Designing a minibinder against RsmG

The target is the bacterial ribosomal RNA small subunit methyltransferase G (RsmG).

Target sequence: MTDPLSNPLFQRYLELLLKWNKTYNLTSITEPQAIRRKHFEDSLAPLKCLPKPCRLLDVGCGAGFPGIPLKIARTDLEVVLLDSIRKKVAFCQSAIRELSLENIQAVQGRAEETKLAKDLGSFDVIITRATVSINQFLEIAQHFAKENSLAISMKGPNWRKEGHAHEIGFWGTPEIVEYQLGGENKNNALLIFKNKNSPL

Starting binder sequence: QKVIFKFNGKVILTLPLDEFLDFLMFVLDELDKGNPDAKEVAQSFPSALDDDDDDDDDDDDDWVAEVKNEEAFEKLKNKFLKSQ

Backbone model:
């Protein structure tokens, strides 16, 4: 059994992130071990939820979380990283090149614009770690969904205070998966939504 | 996808996105070495000028970088091109 975080690409990704962050403030967390825990380890939480094969959309990807860590851990993923902010997209494009990642792209765009869903098509998994509300995320995710898609919202420890999505349009009541990062005693959560009418 | 560098409203360089990323990484390496021209140039990239990406020049998918120090930019651009 191999720890995905032992992949040497994570050290290269860390170095690239720190290099850019000196100038562009891509993330507020700057200590290397905190980055490894709060960004890399956290990003791998949904790994066991991903189907095979999987085309994955990361909405509001920021510096590539969770999409780039998931791609490092599961090289067979097809990944689209989406963010409206140019410096985030530019960094993700640099990371894709520097890490020699294949079958992954970073796209600048506003996820709520329906033209973008027409251009990008549908996905097996639509995932976010961004601060968008659950309801807003689910509306966005519906535009990129197909019958058996998962919509995954990654939440911090205060997720219960944000309210839970009920059944909303396409999406049913979520499965909730709680997890702890190493050395922390607070629970993060994955809120995993499926088509309310899917037998799968 | 292109990145357009402007100084005082005049286009002084246009790069395909992939060449822009090579130039940006070169500039960040020069910044790590303490090159003062790199500090000036790094602040001109589209990421450093987030407020300008909603500007009037709505050129579809092209990115615009406002260069504030033309001399520093030219020095670093020429060093980059020699390193290619």
């Amino acid at each position: 059994m191999t720890d995905p975080l032992s992949n040497p690409l994570f050290q290269r990704y860390l170095e690239l992130l720190l290099k850019w962050n000196k100038t562009y403030n891509l993330t507020s967390i700057t200590e290397p071990q905190a980055i490894r825990r709060k960004h890399f380890e956290d990003s791998l939480a949904p790994l066991k939820c991903l189907p095979k094969p999987c085309r994955l959309l990361d909405v509001g990807c920021g510096a590539g979380f969770p999409g780039i860590p998931l791609k490092i851990a599961r090289t067979d993923l097809e990944v689209v990283l989406l963010d409206s902010i140019r410096k985030k997209v530019a960094f993700c494009q640099s990371a894709i090149r520097e890490l020699s990642l294949e079958n992954i792209q970073a796209v600048q765009g506003r996820a709520e614009e329906t033209k973008l869903a027409k251009d990008l098509g549908s996905f097996d998994v639509i995932i976010t770690r961004a601060t968008v509300s659950i309801n807003q995320f689910l509306e966005i995710a519906q535009h990129f969904a197909k019958e058996n898609s998962l919509a995954i919202s990654m939440k911090g420890p205060n997720w219960r205070k944000e309210g839970h999505a009920h059944e909303i349009g396409f999406w049913g009541t979520p499965e909730i998966v709680e997890y702890q990062l190493g050395g922390e005693n607070k629970n993060n959560a994955l809120l995993i939504f499926k088509n309310k009418n899917s037998p799968l | 996808q292109k990145v357009i560098f402007k100084f005082n409203g005049k286009v002084i360089l246009t790069l395909p996105l992939d060449e822009f990323l090579d130039f940006l990484m070169f500039v960040l390496d020069e910044l790590d070495k303490g090159n003062p021209d790199a500090k000036e140039v790094a602040q001109s990239f589209p990421s450093a000028l987030d407020d300008d990406d909603d500007d009037d020049d709505d050129d579809d998918d092209d990115w615009v970088a406002e260069v504030k120090n033309e001399e520093a930019f030219e020095k670093l651009k020429n060093k980059f091109l020699k390193s290619q």

All structures and binding effects described here are computed predictions, not measurements.

1. What do D18→G, F45→I and D51→S do to the starting binder? Together they are predicted to improve binding, and this design becomes the running best. In helix 1, G18 keeps the hydrogen bond to the target's R97, which needs only backbone. In helix 2, I45 only grazes the target's Y24, where phenylalanine rested against it, while S51 in a loop gains contact with the target's I85. Shedding a charge may ease the approach to that hydrophobic residue, but no substitution can be credited alone.

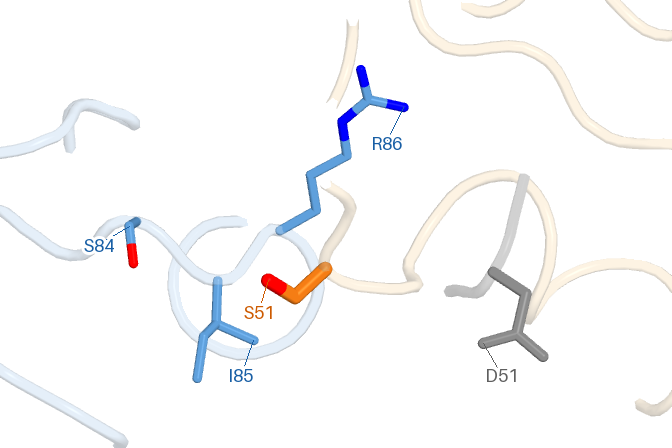
D51→S near the target's S84, I85 and R86, with the old binder laid onto the new pose (old side chain gray, new orange, target blue). The close-ups each come from a single predicted structure, whose polar contacts are dashed; only those that persist from model to model count as bonds in the text.

2. How does the running best respond to L28→M in helix 1, A48→F in helix 2 and D56→E in a loop? Predicted affinity is lower. M28 adds the target's T23 to leucine's contacts with K19, W20 and Y24, and F48 lies against the target's R86 and hydrogen bonds to it through the backbone. Position 56 stays off the interface. The binder's D32 loses its salt bridge to the target's K19, which may offset these gains.

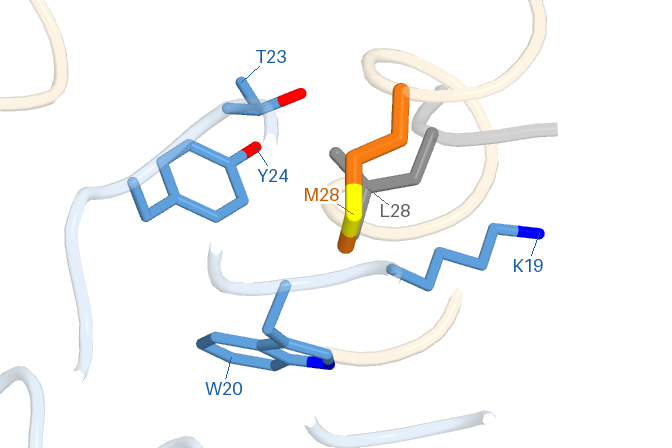
L28→M among the target's K19, W20, T23 and Y24.

3. What if A48→F is paired with Q1→M instead? This design is predicted to impair binding. Residue 1 makes no lasting target contact either way. F48 again engages the target's R86, which alanine only brushed, and the binder again trades one salt bridge (D32 to K19) for another (D50 to K87). Phenylalanine is the shared suspect, though it is not tested alone.

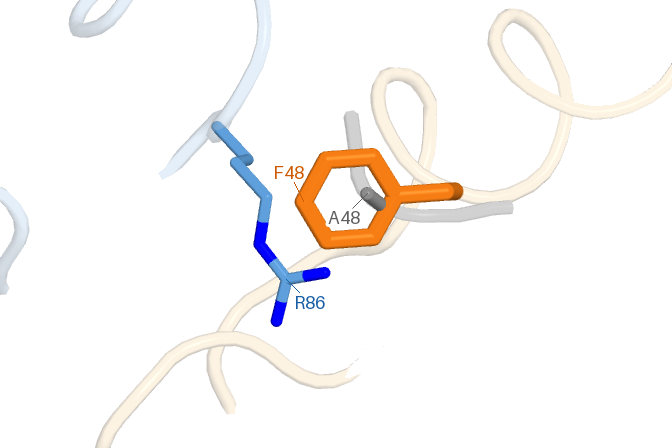
A48→F beside the target's R86.

4. Is there room for two tyrosines, D22→Y in helix 1 and L49→Y in helix 2? Predicted affinity decreases sharply, and the binder cannot be placed reliably. In the running best, D22 forms a salt bridge with the target's R97, while L49 nestles against the target's Y24 and K87 and shares a backbone hydrogen bond with K87. Losing the charge pair or crowding the leucine's site could each be responsible.

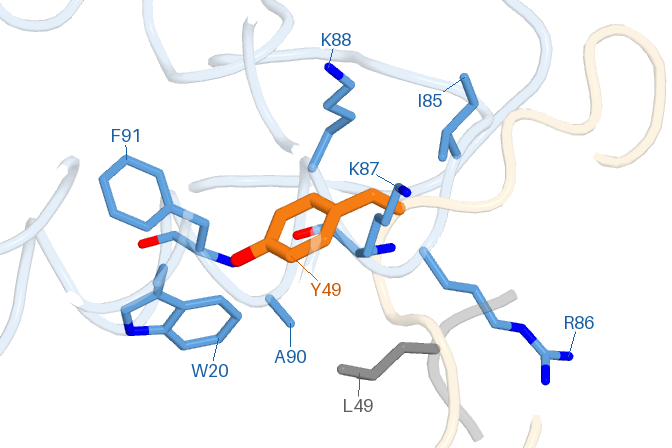
L49→Y near the target's W20, K87 and A90, with the variant laid onto the earlier pose.

5. What about three positive charges, from L24→R, A42→R and S51→K? The set is computed to be highly unfavorable, with no trustworthy pose to inspect. The binder's L24 had touched the target's W20 and Y24 rings, A42 had skimmed T23 and Y24, and S51 had met I85. Long charged side chains plausibly suit these largely nonpolar spots poorly, especially on a face already rich in lysine and arginine.

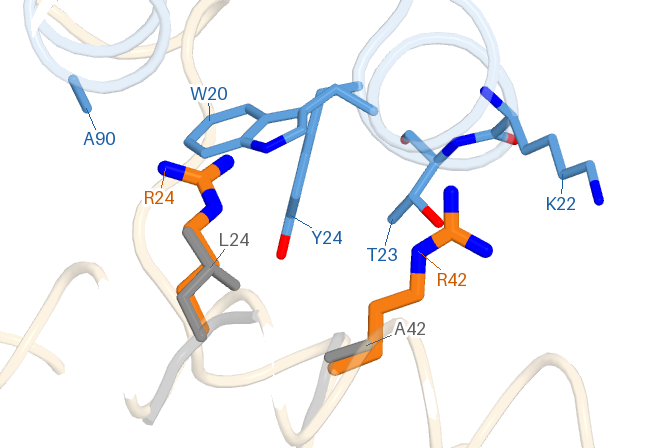
L24→R and A42→R near the target's W20, T23 and Y24, with the variant laid onto the earlier pose.

6. What happens with P46→K alone, in helix 2? Predicted affinity increases greatly, making this the running best. Lysine lies against the target's Y24, as proline did, but its neighbors gain contacts: A42 makes a backbone hydrogen bond to that tyrosine, L49 reaches R86, and D50 pairs with K87. Proline lacks a backbone NH and restricts a helix, so replacing it may let helix 2 settle more closely onto the target.

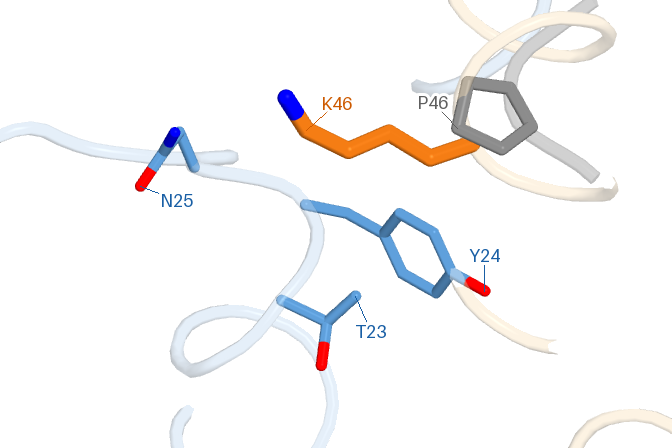
P46→K beside the target's T23, Y24 and N25.

7. How do L28→R and the loop substitution D54→Q fare? They are predicted to be strongly deleterious. R28 hydrogen bonds to the target's T23, but gives up leucine's contacts with W20 and Y24 and brings its charge close to the target's K22. Q54 loses aspartate's faint contact with the target's R110. Repulsion and lost hydrophobic contact are likely contributors.

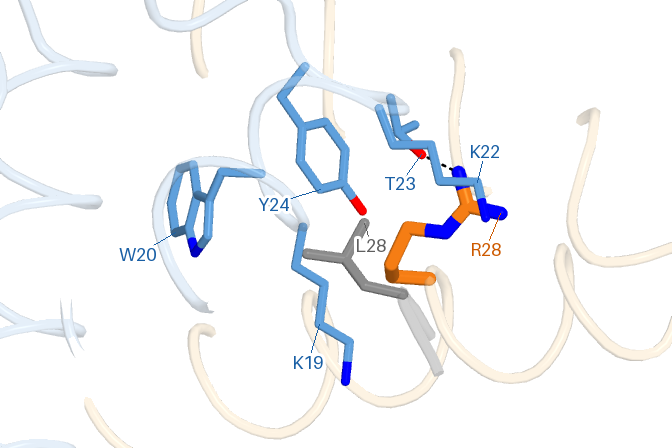
L28→R among the target's K19, W20, K22, T23 and Y24.

8. Does K46→V change anything? Predicted affinity is lower. Valine still touches the target's Y24, but the binder's L49 loses contact with R86. Branched close to the backbone, valine is a poorer helix former than lysine, which may matter here. Simply avoiding proline does not seem to be the whole story.

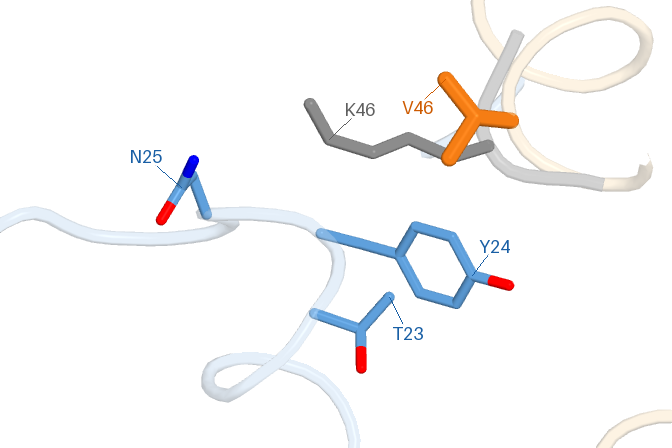
K46→V beside the target's T23, Y24 and N25.

9. What comes of two aromatic substitutions, K46→Y and D57→W? They are predicted to impair binding severely. Y46 keeps the contact with the target's Y24, and W57, at a previously unengaged loop position, spreads over the target's S84, Q108, G109 and R110. Meanwhile the binder's L49 loses R86 and D50 loses K87, undoing gains that came with K46. The new loop contacts apparently do not compensate.

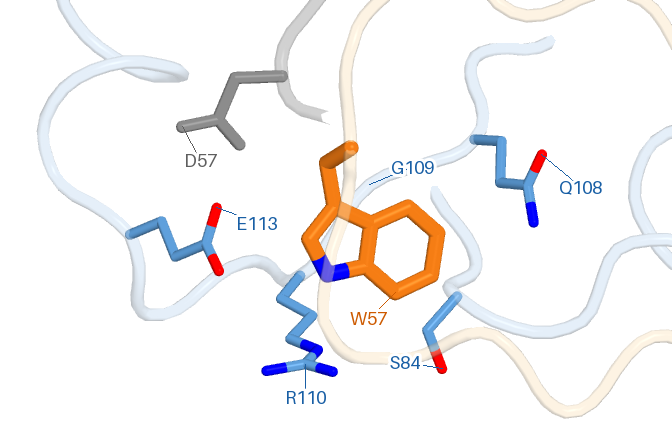
D57→W near the target's S84, Q108, G109 and R110, with the old binder laid onto the new pose.

10. Does lengthening an acid in helix 1, D32→E, matter? It is predicted to be neutral, so the running best stands. Glutamate keeps both salt bridges, to the target's K19 and K22, whose flexible side chains can presumably accommodate either length. The binder's M25 loses W20 and L49 loses R86 at no evident cost, so the latter contact alone is unlikely to explain the results at position 46.

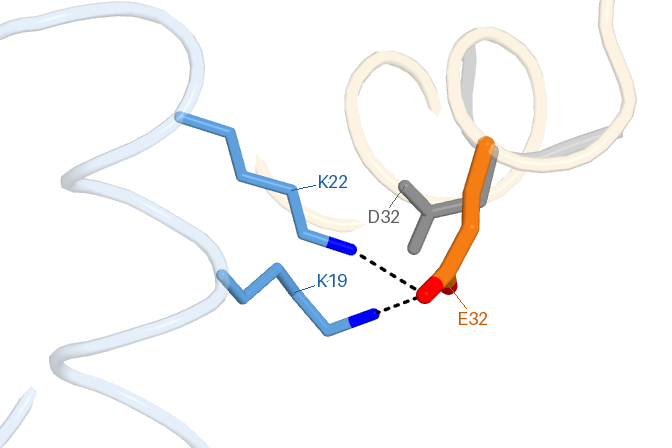
D32→E beside the target's K19 and K22.

11. What does A48→F do in the company of A42→N? Predicted affinity is about the same, and neither is kept. N42 touches and hydrogen bonds to the target's Y24, where alanine offered a backbone bond, and F48 adds side-chain contact with R86. The binder's D32 loses K19, as in the earlier F48 designs. Gains and losses may be canceling.

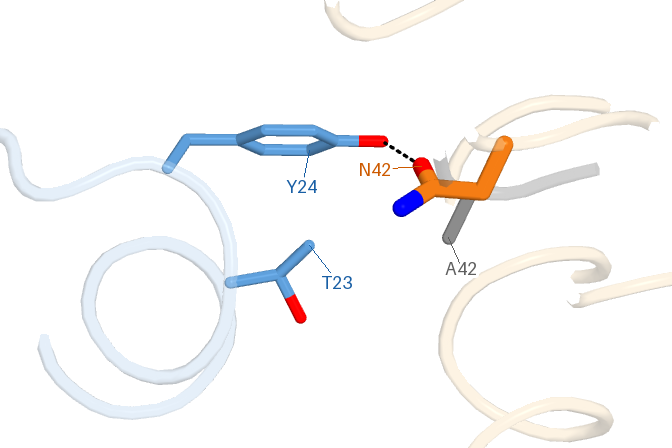
A42→N beside the target's T23 and Y24.

12. How does the smaller side chain of L28→V perform? It is computed to be unfavorable. Valine touches the target's K19, T23 and Y24 but no longer reaches W20, and the binder's D32 loses K19. This isolated substitution suggests that leucine's reach to the tryptophan is useful, although valine's weaker helix preference could also contribute.

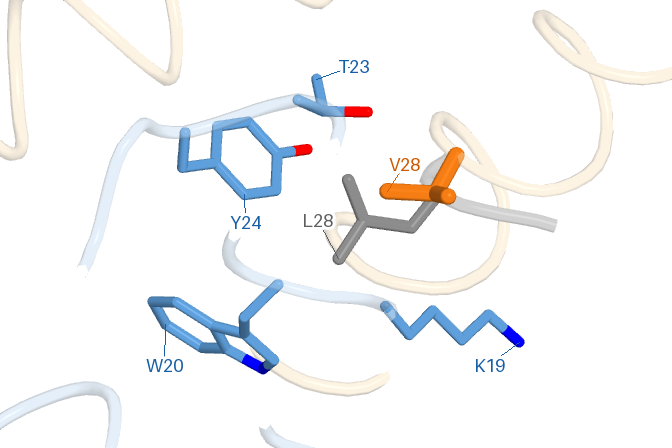
L28→V among the target's K19, W20, T23 and Y24.

13. What follows from D32→G, A42→Q and A48→Q? Predicted affinity is much lower. G32 forfeits the salt bridges to the target's K19 and K22 and may loosen helix 1. Q42 touches the target's T23 but lacks alanine's bond to Y24, while Q48 preserves the backbone bond to R86. Removing the acid is a plausible main cause, though it is not isolated.

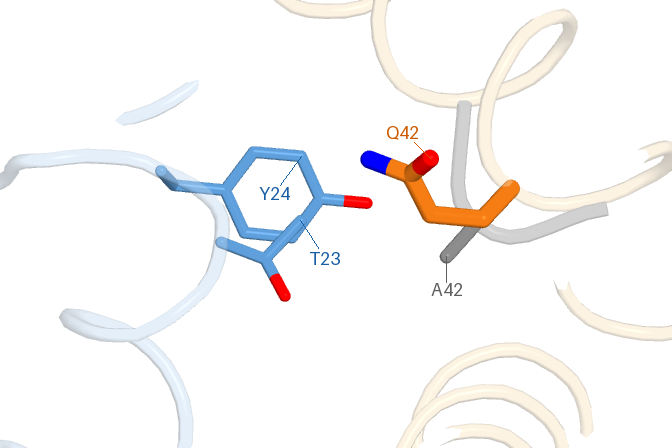
A42→Q beside the target's T23 and Y24.

14. And if A42→N is combined with L24→Y in helix 1? The pair is predicted to be beneficial and is carried into the running best. The binder's new Y24 keeps leucine's contacts with the target's W20 and Y24 and adds a hydrogen bond to the latter. N42 now bonds to the target's T23, and L49 gains W20 and A90, although M25 and L28 each lose an aromatic contact. Tyrosine seems suited to this patch, offering both a ring and a polar group.

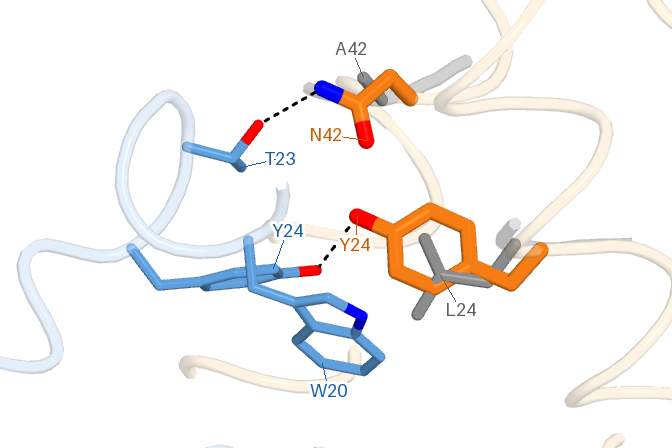
L24→Y and A42→N beside the target's W20, T23 and Y24.

15. What is the effect of Y24→M with the loop substitution D58→Q? Predicted affinity decreases. Methionine still touches the target's W20 and Y24, but the hydrogen bond disappears, as does the contact between the binder's L49 and W20. Q58 only just reaches the target's K115. This supports a role for the binder's tyrosine, without excluding an effect from position 58.

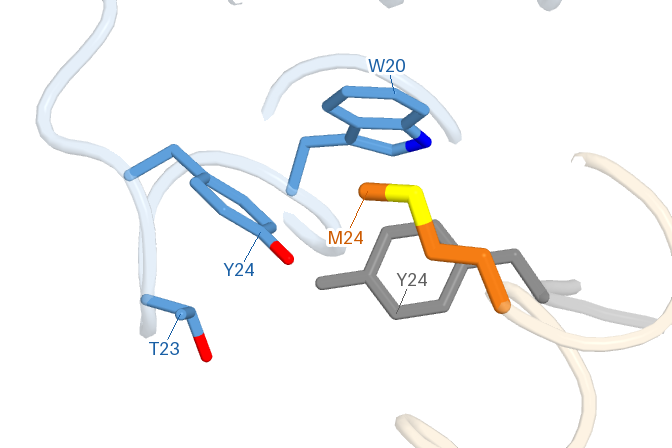
Y24→M beside the target's W20, T23 and Y24.

16. How does helix 1 take G18→D, which restores the starting residue, together with L21→Q? The design is predicted to impair binding. D18 only brushes the target's R97, losing glycine's backbone hydrogen bond. Q21 bonds to the backbone of the target's Q93 and still touches Q93 and R97, but loses S94. Since aspartate made the R97 bond in the starting design, replacing leucine with a polar residue may have shifted the helix.

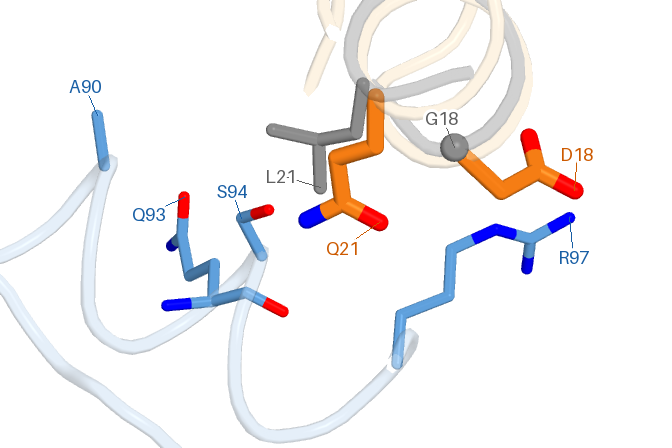
L21→Q and G18→D near the target's A90, Q93, S94 and R97.

17. Where do K46→S and L49→F in helix 2 lead? They are predicted to be strongly deleterious. S46 hydrogen bonds to the target's Y24 but loses T23. F49 touches the same target residues as leucine (W20, Y24, R86, K87 and A90), yet its backbone bond to K87 is gone, as is the salt bridge from the binder's D50. The larger ring may hold the helix away from the target, though serine could share the blame.

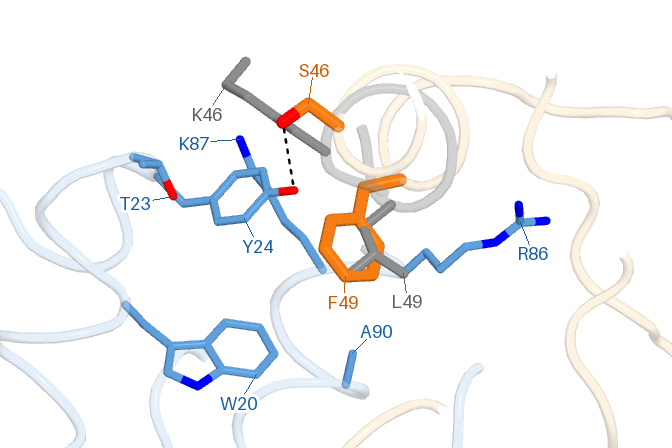
L49→F and K46→S among the target's W20, T23, Y24, R86, K87 and A90.

The best design overall is design 14, which carries D18→G, L24→Y, A42→N, F45→I, P46→K and D51→S. Its predicted affinity is much higher than the starting binder's, and its interface is modelled with confidence.

Final binder sequence: QKVIFKFNGKVILTLPLGEFLDFYMFVLDELDKGNPDAKEVNQSIKSALDSDDDDDDDDDDDWVAEVKNEEAFEKLKNKFLKSQ

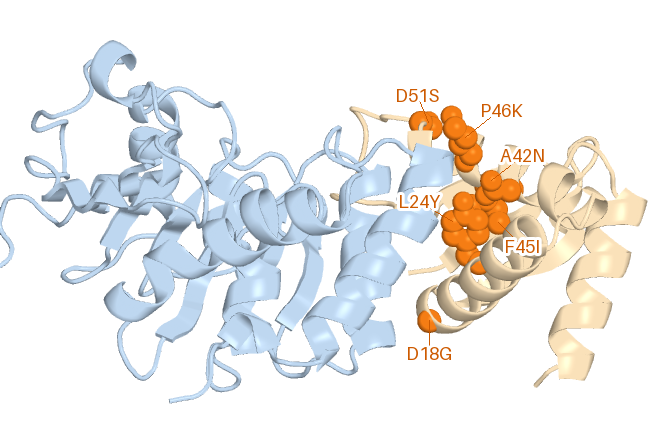
The final complex, with the target pale blue, the binder pale orange and side chains that differ from the start as orange spheres.

The predictions favor a binder that covers the target's W20 and Y24 with well-fitted, largely hydrophobic side chains: tyrosine at binder position 24 and leucines at 28 and 49. On helix 2, they favor lysine at 46, the clearest single gain, and accommodate asparagine at 42, which bonds to the target's T23. Binder L21 and W63 extend the interface along the target helix running from R86 to R97.

Around this center, the favored design meets the target's positive charges with acids: D22 for R97, D29 for K19, D32 (or glutamate) for K19 and K22, D50 for K87 and D54 for R110. Backbone hydrogen bonds from binder positions 18, 48 and 49 complete the fit.

The predictions disfavor proline or valine at binder position 46 and valine at 28. With less certainty, because these substitutions came in groups, they also disfavor arginine at 24, 28 or 42, aromatic rings at 49, glutamine at 21, and removing the acids at 22 or 32. Bulk that adds contacts, as at 48 or 57, brings no predicted gain in the combinations tried.